Student: Which surface of the target, a thioredoxin-like domain-containing protein from Actinomycetes, does this minibinder cover?

Target: MIETSNQYSGQDHTGQKTVRVRASELIGRSWLNTGEKSLDLQALRGKIVILDFWTLCCINCLHVLDELRPLEEEFSDVLVTVGVHSPKFEHEADPVALAAAVDRYDIKHPVLDDPELTTWQAYTARAWPTLVVIDPEGYIMAHLSGEGHVQGLTSLVRELVAEHEEKGTLHRGDGPYVPRP

Starting binder: NEIEDLLDDLKKKVPPKYHKYVEILREYYREEVKDSDDEDIINDLYDMIMLVDFLSELGLPISFKFKIPR

Structure prediction before any mutation:
Amino acid sequence: MIETSNQYSGQDHTGQKTVRVRASELIGRSWLNTGEKSLDLQALRGKIVILDFWTLCCINCLHVLDELRPLEEEFSDVLVTVGVHSPKFEHEADPVALAAAVDRYDIKHPVLDDPELTTWQAYTARAWPTLVVIDPEGYIMAHLSGEGHVQGLTSLVRELVAEHEEKGTLHRGDGPYVPRP
Amino acid sequence: NEIEDLLDDLKKKVPPKYHKYVEILREYYREEVKDSDDEDIINDLYDMIMLVDFLSELGLPISFKFKIPR
């Protein structure tokens, strides 16, 4: 039996305390789809954050981008998706290639350019794609590999919304960046 | 078969200076992938085909070297 989901933190619905894992800072070369602004975890406080570790030549990663679109739309006022582009092949690190992929794939959420896999390693990603969920207080709530997680993610996001509205730690509204149209 | 057809179509699409990469992938398919049930190896080949297609369209150099060794 594999305990791949033991990164949850805080209290569960039974009141039982769990170990909380603080999200590592988002470090990379540059940002896309942010109106030329850098984002950090402080700016994202109050939002549910999904990190999508992807690379531009990865068919399963493209499937995940599409799987996430309905979730991003449903929770647009409380959820921020951040694509973390972590190259699989050396020449995927070219920033011209990344910009072209973001345009071709119609990616509208923020993208962090992670050419040295700094953020990838900090989040212990080991496969493309990897999804990480961060709660409004900056704690890691899920670490998932592969595609096909959208139903589980939707359930988790709903739980986090209910919890953090009650706590007063959820901030509804537009994100801390200028989205592309 | 499906992968051979993809490689044929890719070769027709990309400029001649990229044809060597298509043939590298064809040899890799025939020698390592064709009879394999390993999903990682199969997915790597499809990703490499995408890499040739995508980077050739941009006029960029191509290398199949991984950033992190498997």

Tutor: The binder's third helix lies across target L56 to I59, F89 and A97 to R104, and its tail follows target P87 to H91 toward L117. All structures and effects on binding here are computed, so they are informed guesses rather than measurements.

Student: Call the best design so far the template. Is K34→E, in a binder loop with no lasting target contact, predicted to bind more strongly?

Tutor: No, it is predicted to bind far more weakly, with no reliable placement on the target. The contacts don't explain why.

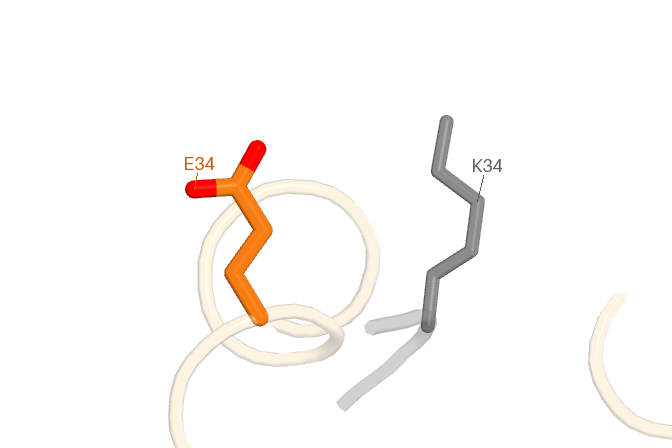
K34→E overlaid on the earlier pose, old side chain gray and new orange, with no target residue (blue elsewhere) near enough to draw. In every panel, a dashed line is a polar contact in that particular model; the text counts only contacts that most of the models share.

Student: Would N43→S, L51→Y and F54→N, all in the third helix, help or hurt?

Tutor: N43 grazes target N60, L51 rests on target C57, F89 and E92, and F54 covers target L56, A97, A100, A101 and R104. The mutations are predicted to hurt badly. No convincing complex forms, perhaps because a largely nonpolar patch loses well-fitting partners.

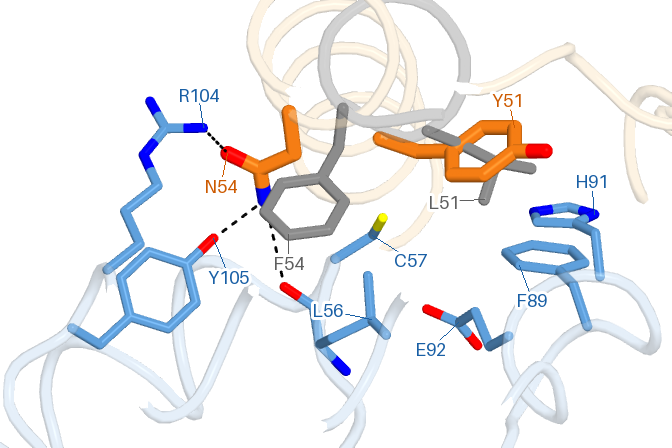
F54→N and L51→Y near target L56, C57, F89 and R104.

Student: How do H19→R, E31→K and L55→F compare with the template?

Tutor: H19 and E31, in the second helix, are off the interface, while L55, in the third, touches target H91. This design probably outperforms the template, and replaces it. F55 reaches target C57 and A97 as well as H91. The larger ring may fill that space better, though its effect isn't isolated.

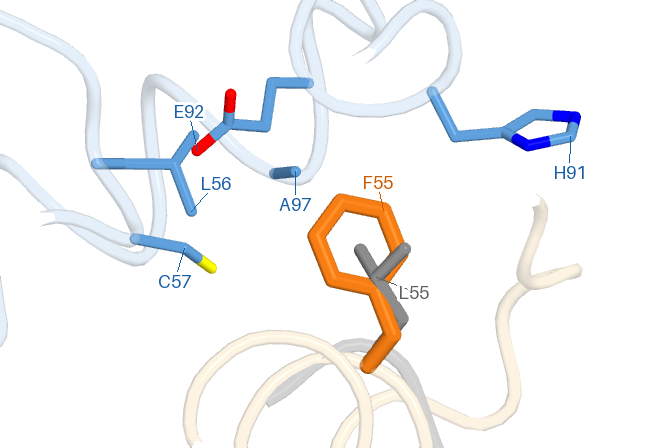
L55→F with target C57, H91 and A97.

Student: What happens with F64→D, where the binder's tail only brushes target F89?

Tutor: Predicted binding gets weaker. D64 makes no lasting contact, binder K65 loses its backbone hydrogen bond and salt bridge to target E90, and binder F55 leaves target C57. The old ring may help position the tail.

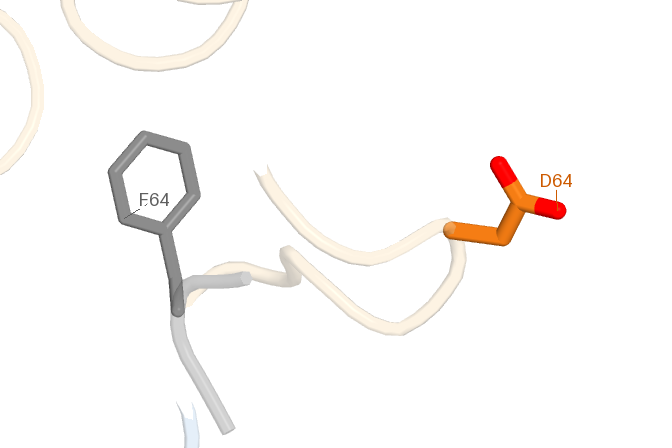
F64→D, with the old binder overlaid on the new pose and no target residue near enough to draw.

Student: Would D47→N compromise the hold? This third-helix aspartate touches target C57 and F89 and pairs with K88.

Tutor: Yes, the predicted hold loosens. N47 keeps only the C57 contact, suggesting that a neutral amide cannot replace the negative charge beside the target's lysine.

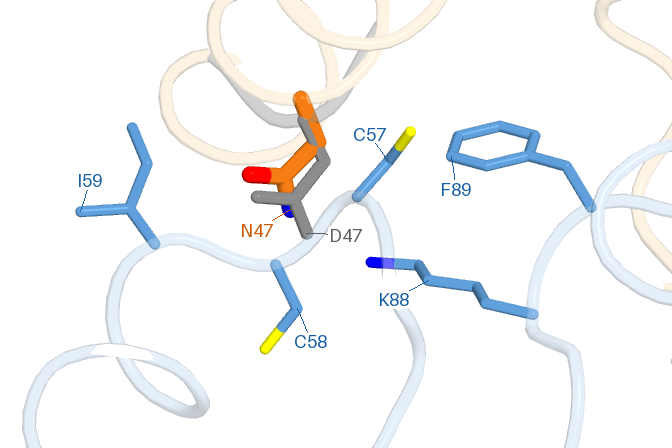
D47→N with target C57, K88 and F89.

Student: Is a design with E23→L, N43→D and L60→M predicted to bind more strongly?

Tutor: E23, in the second helix, has no target partner, N43 skims target N60, and L60, in the tail, now touches target A97. Yes, predicted binding is stronger, and this becomes the template. M60 lies against target D94, and D43 edges toward target K88, whose charge may suit it. Binder D47 also gains target C58, and binder F54 gains target C57. No single mutation can claim the credit.

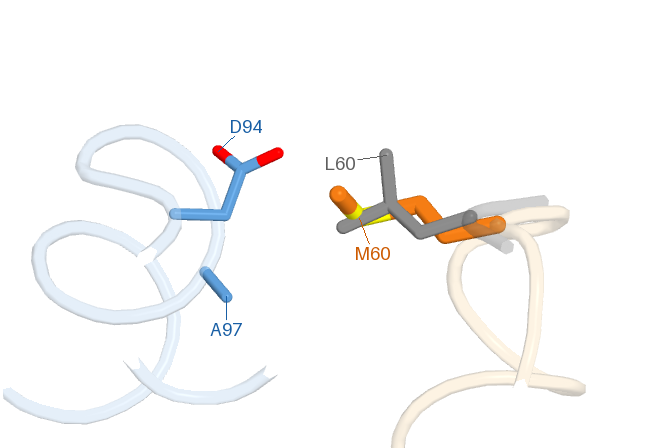
L60→M with target D94 and A97.

Student: Would L51→K, F54→D and R70→Y help or hurt?

Tutor: L51 covers target C57 and F89, F54 fills the neighboring alanine-rich patch, and the terminal R70 sits near the similarly charged target K88. They hurt greatly in the prediction, which finds no dependable pose. Burying charges against nonpolar surface is a likely cause.

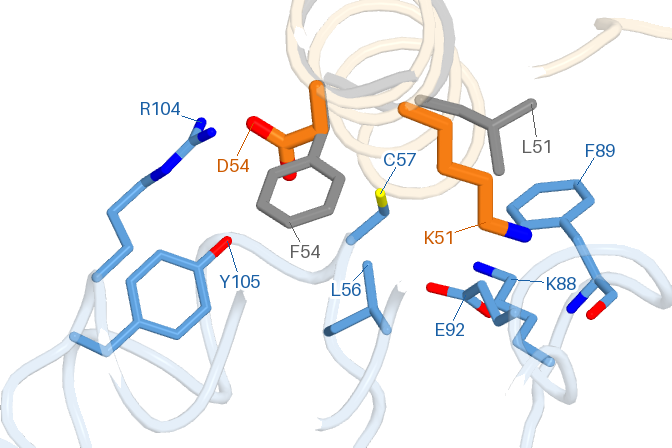
F54→D and L51→K overlaid on the earlier pose, with target L56, C57, F89 and R104.

Student: How do D43→N, F55→Y and I68→F measure up?

Tutor: D43 lightly meets target N60 and K88, F55 contacts target L56, C57, H91, E92 and A97, and I68, in the tail, touches target L117. The design probably underperforms the template. Y55 adds hydrogen bonds to the target backbone at H91 and E92, and F68 adds target E116, but binder F54 loses target C57 and A97. The new bonds may not repay the disturbed packing.

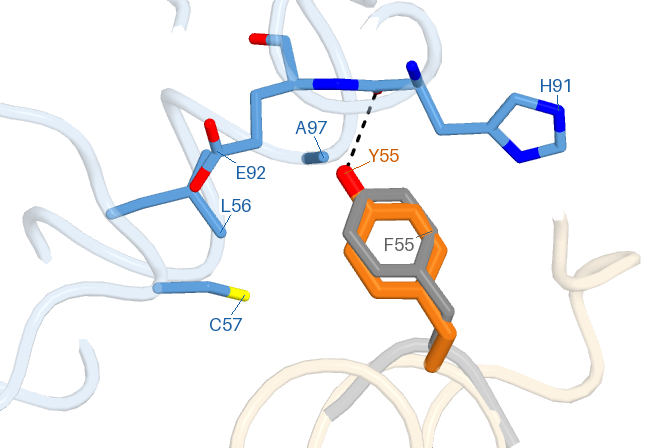
F55→Y with target C57, H91, E92 and A97.

Student: What happens with D47→K? In this template, D47 touches target C57, C58 and F89, bonds to the I59 backbone and pairs with K88.

Tutor: Binding is expected to weaken. K47 lies against target C58, K88 and F89 but makes neither polar link. As with asparagine, the missing negative charge probably matters.

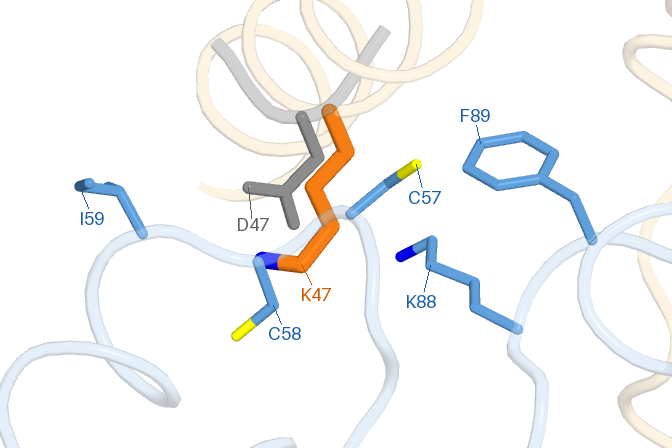
D47→K with target C58, I59, K88 and F89.

Student: Would I62→P, at a tail position that just grazes target H91, compromise the hold?

Tutor: Unlikely; the predicted hold tightens, and this is the new template. P62 still only grazes H91, while binder L58 gains target A97 and some packing elsewhere is lost. The contacts explain little, but proline may stiffen the tail in a useful shape.

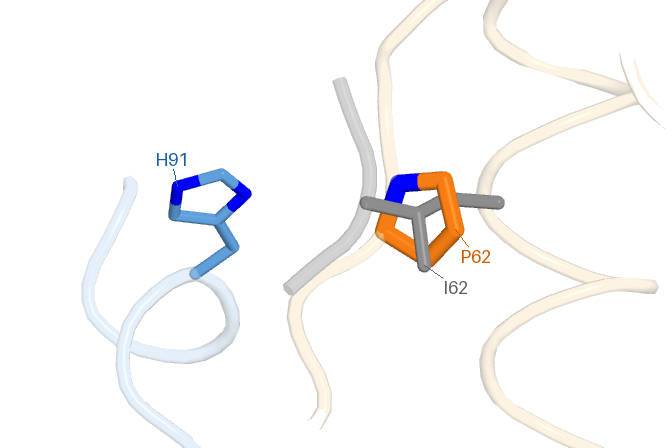
I62→P beside target H91.

Student: Are P62→S, K65→F and I68→M predicted to strengthen binding?

Tutor: P62 skims target H91, and I68 touches target L117. K65 holds target E90 through packing, a backbone hydrogen bond and a salt bridge. No, predicted binding is far weaker. S62 and M68 lose touch with the target, and F65 trades E90 for a backbone bond to target H91. The tail seems to shift out of place.

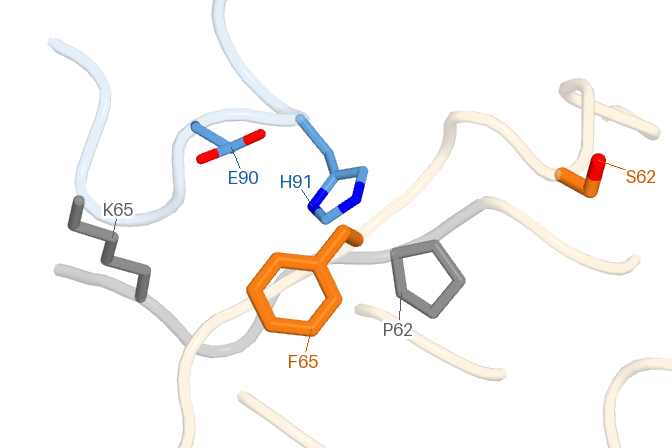
K65→F and P62→S near target E90 and H91, with the old binder overlaid on the new pose.

Student: Would F66→L help or hurt, given that this tail residue rests on target K88 and F89?

Tutor: Neither, really, in the prediction, so the template stays. L66 keeps both contacts, suggesting that a smaller nonpolar side chain suffices. The salt bridges from binder K65 and K67 to target E90 and E116 disappear at little apparent cost.

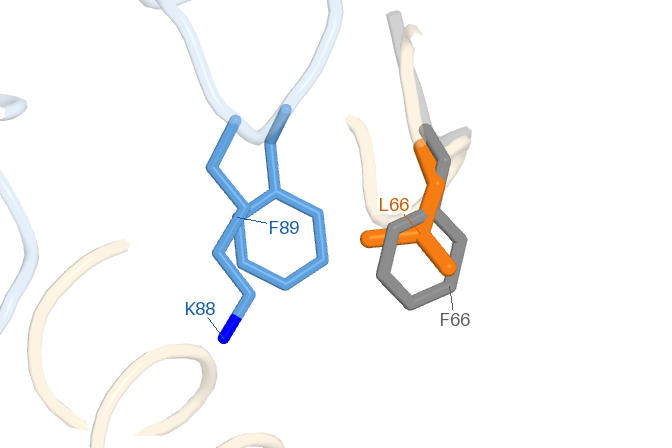
F66→L with target K88 and F89.

Student: How do D43→Y, P61→S and K65→Y compare with the template?

Tutor: D43 now hydrogen-bonds to target N60, the P61 backbone bonds to target H91, and K65 holds target E90. The design probably falls far short. Y43 scarcely reaches N60, S61 keeps its bond, and Y65 loses only the salt bridge. Binder D47 also loses target C58 and I59, so the damage may be spread over several sites.

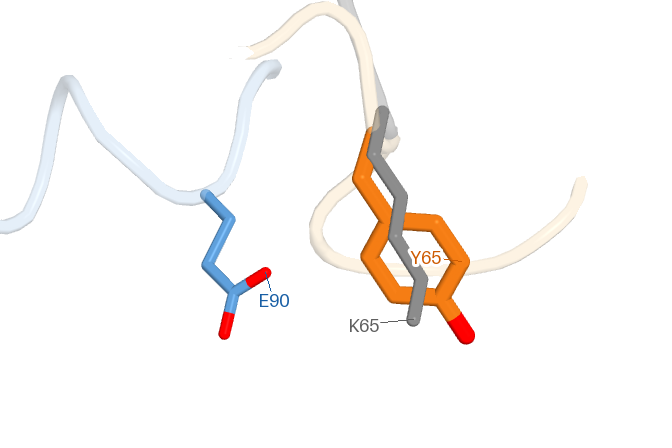
K65→Y beside target E90.

Student: What happens with D44→V, F54→N and P61→N?

Tutor: D44, in the third helix, pairs with target K88, F54 fills its nonpolar patch, and P61 bonds to target H91. Modelled binding gets much weaker. N61 keeps the backbone bond, but V44 loses the salt bridge. N54 touches target L56 and hydrogen-bonds to R104 and Y105, yet abandons C57 and the alanines. Those polar bonds probably cannot replace a buried ring and a charge pair.

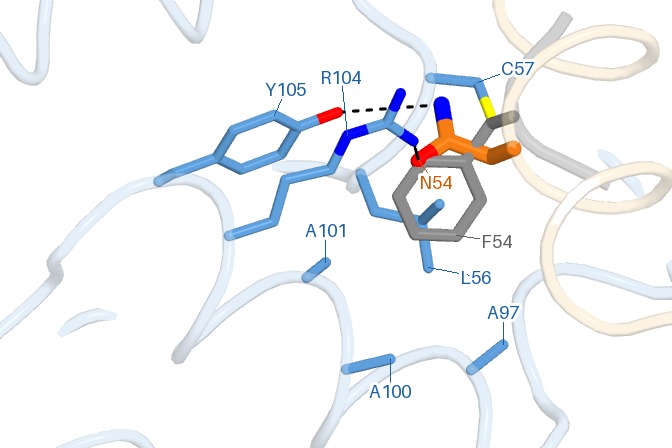
F54→N with target L56, A97, A100, A101, R104 and Y105.

Student: Would M60→V, K65→L and R70→M compromise the hold?

Tutor: M60 touches target D94, K65 holds target E90, and R70 lies near target K88. Yes, the predicted hold suffers severely. V60 merely brushes target H91, L65 moves to target F89, and M70 has no partner. Binder P61 loses its bond too, so a displaced tail may outweigh any relief from charge repulsion.

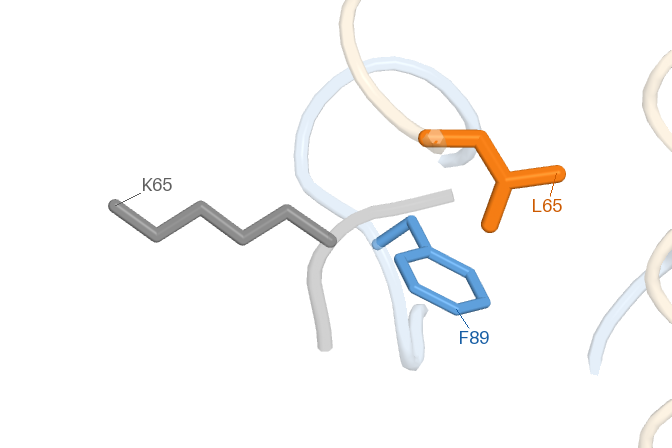
K65→L near target F89, with the old binder overlaid on the new pose.

Student: Which design is best overall?

Tutor: The one carrying H19→R, E23→L, E31→K, N43→D, L55→F, L60→M and I62→P, which is predicted to bind far better than the start.

Its sequence: NEIEDLLDDLKKKVPPKYRKYVLILREYYRKEVKDSDDEDIIDDLYDMIMLVDFFSELGMPPSFKFKIPR

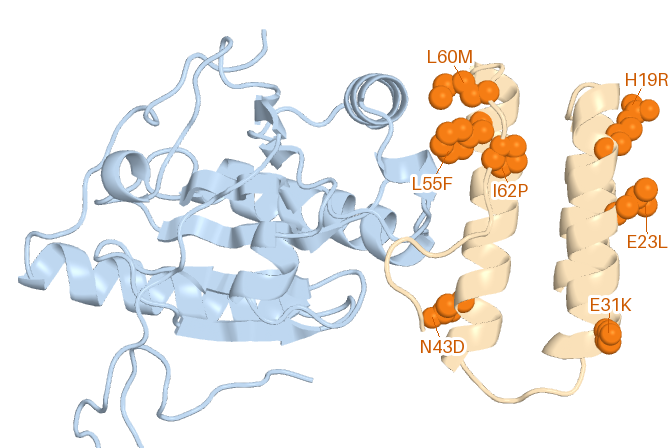
The final complex, target pale blue and binder pale orange, with side chains that differ from the start as orange spheres.

Student: What does this target want from a binder?

Tutor: The predictions favor a nonpolar helix face, with binder M50, L51, F54, F55 and L58 covering the area around target C57, F89 and the alanines. Beside it they favor acids facing target N60 and K88: binder D43, D44 and D47, though only D47 is tested alone.

In the binder's tail, they favor proline at 62, phenylalanine over aspartate at 64, and phenylalanine or leucine at 66, with backbone bonds to target K88, E90 and H91. They argue against removing the charge at binder position 47. They also disfavor polar residues at 51 and 54 and replacing K65, although that evidence comes only from combined mutations.